The starting design is a 73-residue helical minibinder set against a largely helical surface of tyrosine--tRNA ligase from flowering plants (Mesangiospermae). All structures and binding outcomes here come from computation, and none from experiment.

Target sequence, which may be only one domain of the enzyme: MLPGLQQGQEKMSKSDPSSSIFMEDKKDEVIRKIQEAYCPLKIVQGNPCLEYIKFIIFPWSNDFKVERSAANGGDKTYTSHEELIADYAEEKLHPADLKPALSKALNKILQVIAFSCLF

Starting binder sequence: PNYEGWSAEQLYAEAVRLAKILPDTRSRREKRRVKRNFRAIHRVFRRLARQSDDPDVHLLFDMFMLIFNAVNQ

Predicted structure:
Amino acid sequence: MLPGLQQGQEKMSKSDPSSSIFMEDKKDEVIRKIQEAYCPLKIVQGNPCLEYIKFIIFPWSNDFKVERSAANGGDKTYTSHEELIADYAEEKLHPADLKPALSKALNKILQVIAFSCLF
Amino acid sequence: PNYEGWSAEQLYAEAVRLAKILPDTRSRREKRRVKRNFRAIHRVFRRLARQSDDPDVHLLFDMFMLIFNAVNQ
Repeated sequence: MLPGLQQGQEKMSKSDPSSSIFMEDKKDEVIRKIQEAYCPLKIVQGNPCLEYIKFIIFPWSNDFKVERSAANGGDKTYTSHEELIADYAEEKLHPADLKPALSKALNKILQVIAFSCLF
Repeated sequence: PNYEGWSAEQLYAEAVRLAKILPDTRSRREKRRVKRNFRAIHRVFRRLARQSDDPDVHLLFDMFMLIFNAVNQ
């Protein structure tokens, strides 16, 4: 039994609504985890958000897509870790734009993995 | 496979490799084999992380757990 009861979740929740709410809770947990993650401006070494991109996003997707306002540099797709950390170290990519992009990419990957295991 | 003695980097790399073949795995028997391997990795990796003070090991284990939890939904 998962510790869902300790998280204020009832196992007896209705199957259809419970399944939908439970999936949204998992996505929100990833978003919150990344929002709270250590991601210091300009600093590459020891930066867990950059490590997530290096070890999860790039191995899976071969790129990392950032959507941001034109004032903040506009949309950009990174195709290598080297390109990403160069921009980050030069303040061309800010944590406030990196974190939502990372959360989106991570949730997409985790959903594919979960779906692949249903059958 | 016997994962005892593998480094955190080796355990994580194997987890990624296994996870990447799952979308293309059609056989239920092969999916069960992959999931069994994930559980074997988890058993060893969890022990390694508990015994280590190395933040790199803990980060690799944290990333592994995201994948592992997705596999076991």

On binder helix 1, Tyr12, Ala19 and Lys20 meet target Phe55, Pro59 and Trp60, and Pro23 rests on target Val112. From helix 2, Lys31 and Lys35 hydrogen-bond to the backbone near the target's C-terminus. Helix 3 lays Leu59, Met63, Leu66, Ala70 and Val71 along a mostly nonpolar surface that includes target Tyr52, Ile56, Leu110, Ile113 and Cys117. Binder Asp62 adds a salt bridge to target Lys33 and a hydrogen bond to target Tyr52.

Each step edits the incumbent, meaning the best design so far.

## Step 1: Leu59Asn

Binder Leu59, on helix 3, lies against target Glu51 and Tyr52. In comparison to the incumbent, the binder carrying Leu59Asn shows a large loss of predicted affinity. No reliable pose emerges, so the new contacts are unknown. A short polar amide is probably a poor substitute for leucine's branched hydrocarbon against the tyrosine ring.

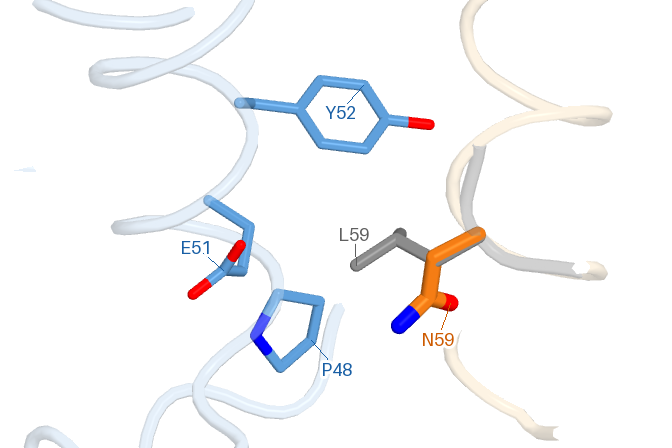
Leu59Asn laid onto the incumbent's pose near target Pro48, Glu51 and Tyr52, with the old side chain gray, the new one orange and target residues blue. In every panel, a dashed line is a polar contact in that particular model; the discussion ignores those that don't recur across predictions.

## Step 2: Lys35Ala

On helix 2, binder Lys35 touches target Cys117 and hydrogen-bonds to its backbone. As a variant of the incumbent, Lys35Ala is predicted to be a much weaker binder. The alanine holds no lasting contact, the binder shifts, and its Lys31 loses the bond to target Ser116. The lysine's reach and amino group likely help tether this helix.

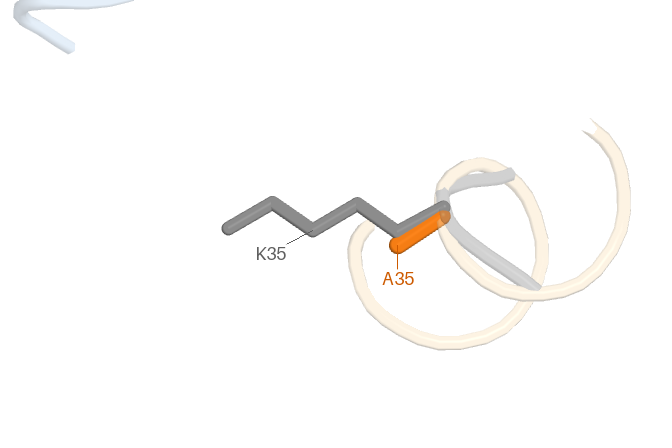
Lys35Ala, with the incumbent laid onto the new pose and no target residue near enough to draw.

## Step 3: Met63Phe

Binder Met63 sits on helix 3 among target Tyr52, Phe55 and Ile56. The Met63Phe variant is dropped, with far worse computed binding. The ring keeps target Phe55 and Ile56 but trades Tyr52 for Leu2 and Pro3, and in the shifted pose helix 2 loses its hydrogen bonds to the target backbone. Flexible methionine may fit this site in a way that a rigid ring cannot.

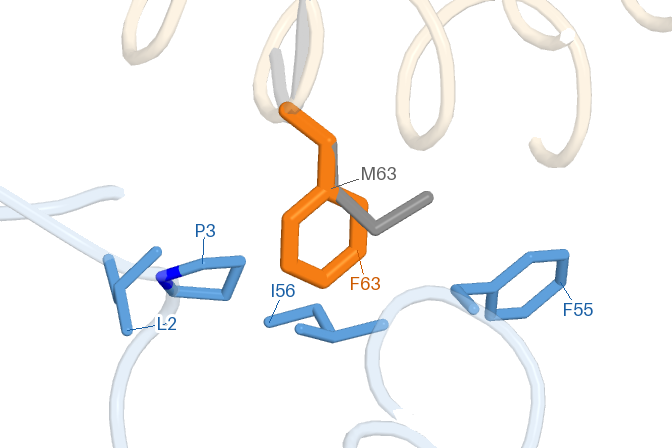
Met63Phe with target Leu2, Pro3, Phe55 and Ile56, the incumbent laid onto the new pose.

## Step 4: Leu22Lys

Leu22, on binder helix 1, only grazes target Ser116 and Cys117. Carrying Leu22Lys, the binder is expected to bind far worse than the incumbent. It adopts a different pose, in which the lysine finds no stable partner. The light original contacts do not explain so large an effect.

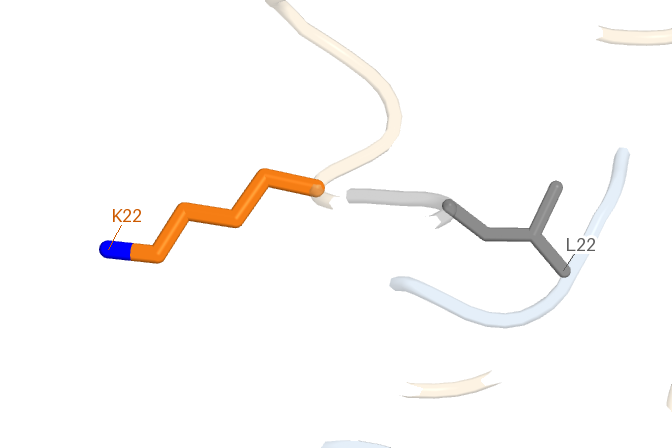
Leu22Lys, with the incumbent overlaid on the new pose and no target residue within drawing range.

## Step 5: Ala19Pro

Binder Ala19, within helix 1, rests on target Trp60. Compared with the incumbent, the binder carrying Ala19Pro shows a steep fall in modelled affinity. Proline still meets the tryptophan, but the pose moves and helix 2 loses its bonds to target Ser116 and Cys117. Proline lacks a backbone amide hydrogen and may distort the helix, changing how the binder seats.

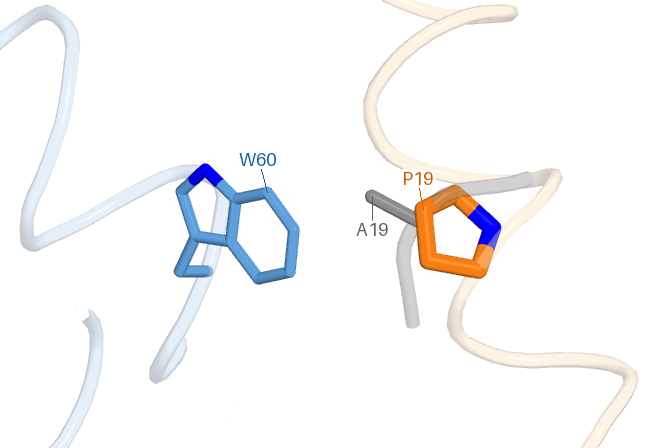
Ala19Pro beside target Trp60, with the incumbent laid onto the new pose.

## Step 6: Leu59Met

This edit puts an unbranched nonpolar chain in place of binder Leu59, which contacts target Glu51 and Tyr52. As a variant of the incumbent, Leu59Met is a far weaker binder in the prediction. Methionine instead meets target Pro3 and Phe55, and the binder slides out of its helix 2 hydrogen bonds to the target. Together with Leu59Asn, this suggests that leucine's shape matters and that hydrophobicity alone is insufficient.

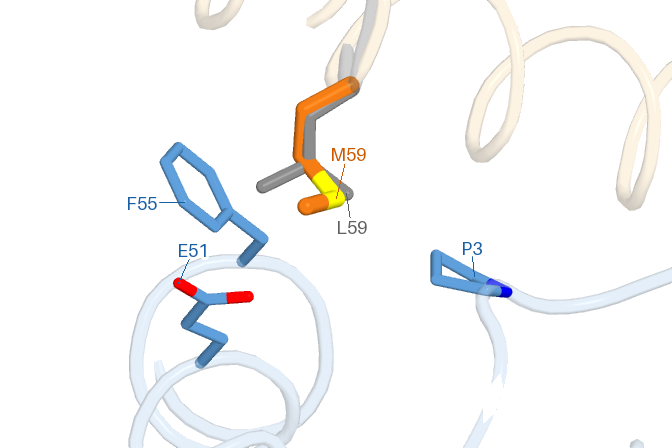
Leu59Met with target Pro3, Glu51 and Phe55, the incumbent overlaid on the new pose.

## Step 7: Lys20Tyr

Binder Lys20, on helix 1, lies against target Trp60 and hydrogen-bonds to the backbone of target Pro59. The Lys20Tyr variant is discarded, as it is predicted to bind much worse. It cannot be placed with confidence. Lysine offers a flexible hydrocarbon stem for the ring and a terminal donor for the backbone, a pairing that tyrosine probably cannot reproduce in the same geometry.

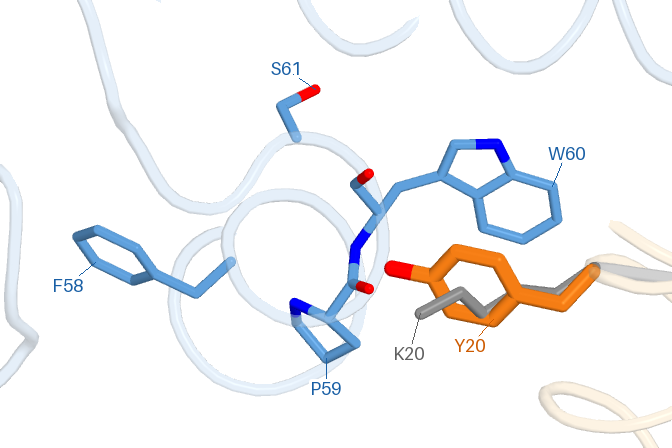
Lys20Tyr laid onto the incumbent's pose near target Phe58, Pro59, Trp60 and Ser61.

## Step 8: Leu22Tyr

An aromatic ring replaces binder Leu22, which brushes target Ser116 and Cys117. Carrying Leu22Tyr, the binder has far poorer computed binding than the incumbent. Tyrosine only skims target Phe119, and the pose shifts, costing binder Lys20 and Lys31 their original hydrogen bonds. Since lysine also fares badly here, leucine may help position the binder's own helices, although the target contacts cannot establish this.

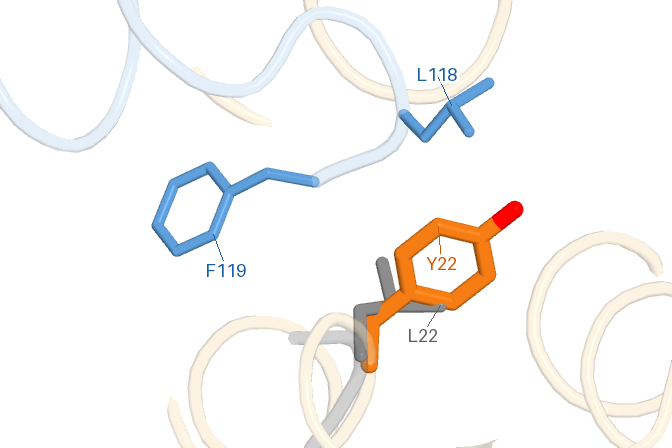
Leu22Tyr with target Leu118 and Phe119, the incumbent laid onto the new pose.

## Step 9: Ala19Trp

The methyl group of binder Ala19, next to target Trp60, gives way to a bulky indole side chain. Relative to the incumbent, the binder carrying Ala19Trp shows a large drop in predicted affinity. The new residue reaches target Trp60, Val112 and Ile113, but the binder moves, separating its Lys35 from target Cys117 and its Leu59 from target Tyr52. The position seems to suit a small, helix-favoring residue, and extra local contact does not compensate for losing one.

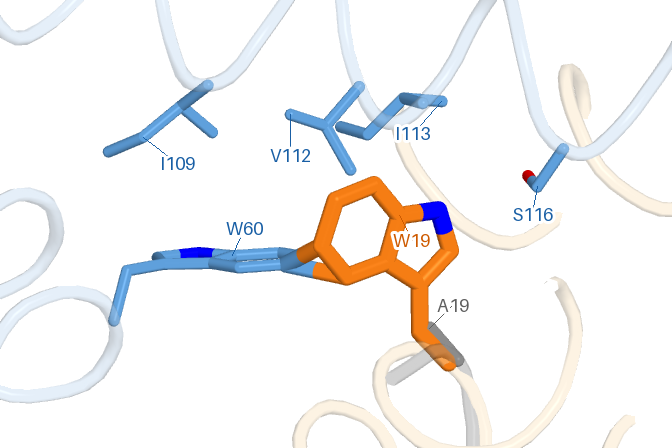
Ala19Trp with target Trp60, Ile109, Val112, Ile113 and Ser116, the incumbent overlaid on the new pose.

## Step 10: Lys20Pro

Proline replaces binder Lys20, the partner of target Pro59 and Trp60. As a variant of the incumbent, Lys20Pro is expected to be a much weaker binder. No dependable arrangement of the complex is found. Proline cannot donate the lysine's hydrogen bond, and it may also bend helix 1.

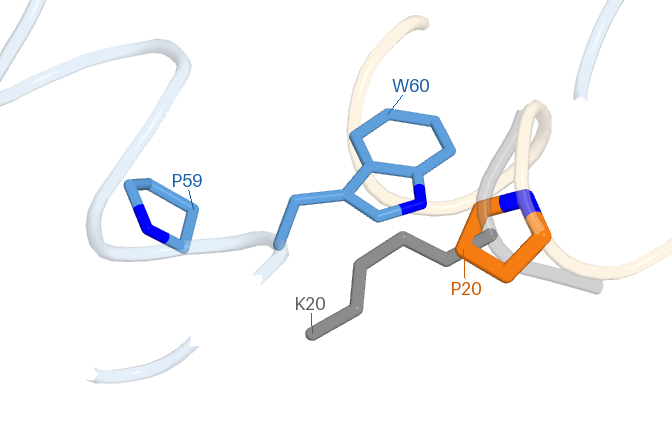
Lys20Pro laid onto the incumbent's pose beside target Pro59 and Trp60.

## Step 11: Lys20Gly

This edit removes the side chain with which binder Lys20 reaches target Pro59 and Trp60. The Lys20Gly variant is dropped, with far worse modelled binding. Its placement is also uncertain. Glycine can loosen a helix, but the similar results for tyrosine, proline and glycine point to loss of the lysine's own interactions as the likely common cause.

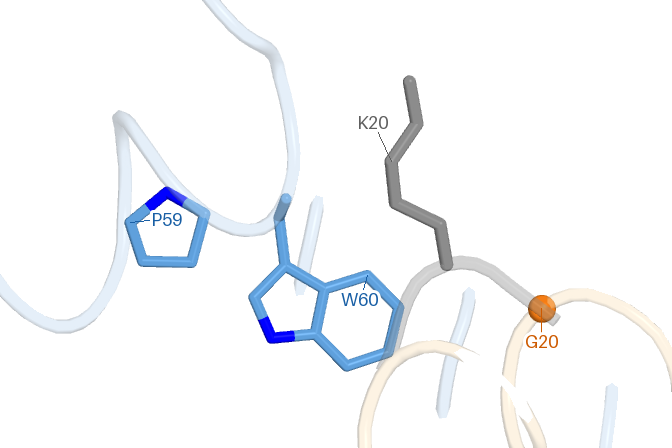
Lys20Gly beside target Pro59 and Trp60.

## Step 12: Lys31Ser

Binder Lys31, on helix 2, hydrogen-bonds to the backbone of target Ser116 and leans on target Phe119. Carrying Lys31Ser, the binder is predicted to bind far worse than the incumbent, which remains the starting design. Serine makes no persistent contact, and as the pose shifts, binder Lys20 and Lys35 lose their bonds to target Pro59 and Cys117. Serine can donate a hydrogen bond but is probably too short to span this gap.

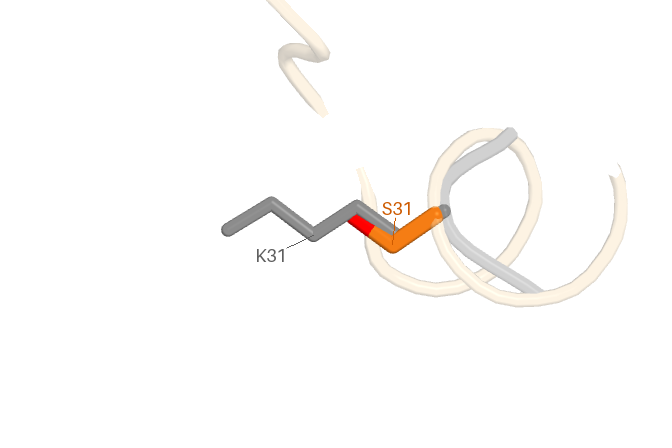
Lys31Ser, with the incumbent laid onto the new pose and no target residue close enough to show.

## Step 13: Ile67Phe

Binder Ile67, on helix 3, makes only glancing contact with target Leu110 and Ile113. In comparison to the incumbent, the binder carrying Ile67Phe shows a gain in predicted affinity, and it becomes the new incumbent. The ring settles against target Ile56, Trp60 and Ile113 without costing contacts elsewhere. It appears to fill hydrophobic space that isoleucine leaves open.

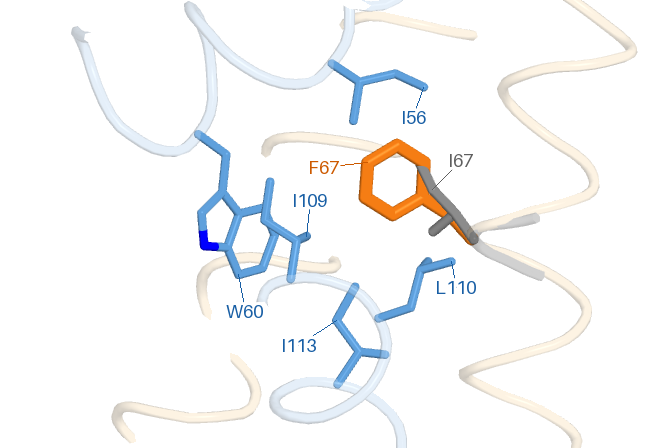
Ile67Phe among target Ile56, Trp60, Ile109, Leu110 and Ile113.

## Step 14: Val16Leu

On helix 1, binder Val16 just reaches target Phe55 and Pro59. As a variant of the incumbent, Val16Leu is computed to be a stronger binder, and it is carried forward alongside Ile67Phe. Leucine rests against target Pro59, although binder Phe67 gives up its contact with target Trp60. The additional carbon likely closes a small gap to the nonpolar proline ring.

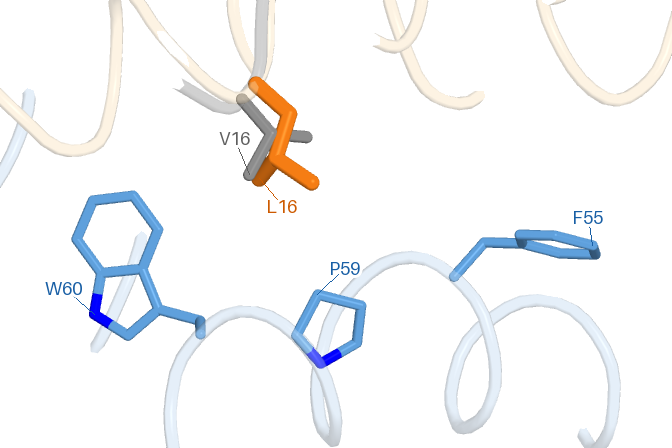
Val16Leu near target Phe55, Pro59 and Trp60.

## Step 15: Met63Trp

Tryptophan replaces binder Met63 in its site among target Tyr52, Phe55 and Ile56. The Met63Trp variant is set aside, with worse predicted binding. The indole retains those neighbors and adds target Glu51, but the pose shifts. Binder Leu59 leaves target Glu51 and Tyr52, and binder Leu66 leaves target Lys33. As with phenylalanine, a rigid ring here seems to fit only by displacing the binder.

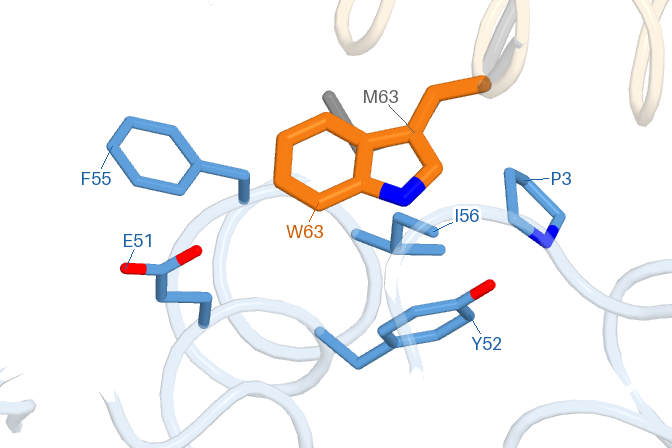
Met63Trp with target Pro3, Glu51, Tyr52, Phe55 and Ile56, the incumbent laid onto the new pose.

## Step 16: Asp62His

Despite its polar bonds in the starting design, Asp62 on binder helix 3 only lightly touches target Tyr52 in the incumbent. Carrying Asp62His, the binder is expected to bind much worse, so the incumbent stands. Histidine lies against that tyrosine and hydrogen-bonds to it, but the binder moves. Its Leu59 loses target Tyr52, and its Leu66 loses target Lys33 and Leu110. The new bond probably does not repay the lost packing.

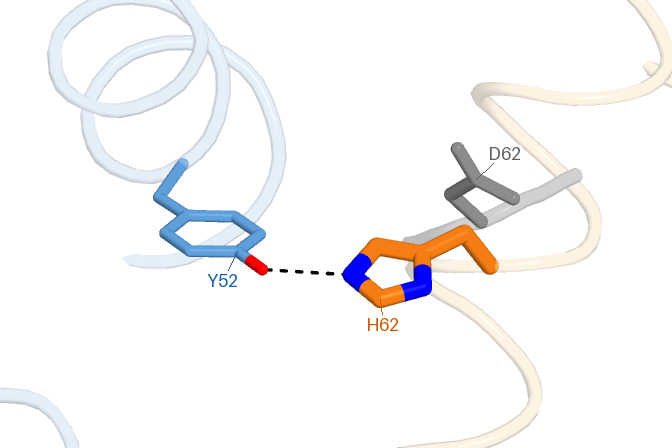
Asp62His beside target Tyr52.

## The resulting design

The best design overall combines Ile67Phe and Val16Leu. Its predicted binding is far better than that of the starting design, and its interface is modelled with confidence.

Final binder sequence: PNYEGWSAEQLYAEALRLAKILPDTRSRREKRRVKRNFRAIHRVFRRLARQSDDPDVHLLFDMFMLFFNAVNQ

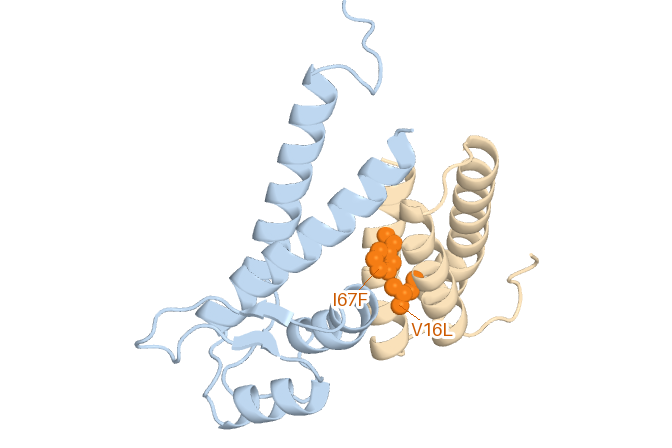
The whole final complex, with the target pale blue, the binder pale orange and the side chains from Val16Leu and Ile67Phe as orange spheres.

## What the target asks of a binder

The predictions favor a nonpolar face on binder helix 3, with leucine at 59 and 66, flexible methionine at 63, phenylalanine at 67, and the smaller Ala70 and Val71. Together these cover target Tyr52, Phe55, Ile56, Leu110, Ile113 and Cys117. On binder helix 1, they favor leucine at 16 against target Pro59, alanine at 19 against target Trp60, and leucine at 22, which rests on target Cys117 in the final design. Binder positions 20, 31 and 35 appear to need lysine's long reach to hydrogen-bond to the target backbone at Pro59, Ser116 and Cys117. Binder Tyr12, Pro23, Leu66, Ala70 and Val71 all contribute contacts, but their preferences are untested.

Both predicted gains come from modestly enlarging a nonpolar residue that scarcely reaches a hydrophobic patch. The predictions argue against replacing the binder's interface lysines, placing proline at 19 or 20, adding aromatic bulk at 19, 22, 62 or 63, putting lysine at 22, or exchanging Leu59 for asparagine or methionine. They favor added contact where it fills a gap and leaves the binder seated as before.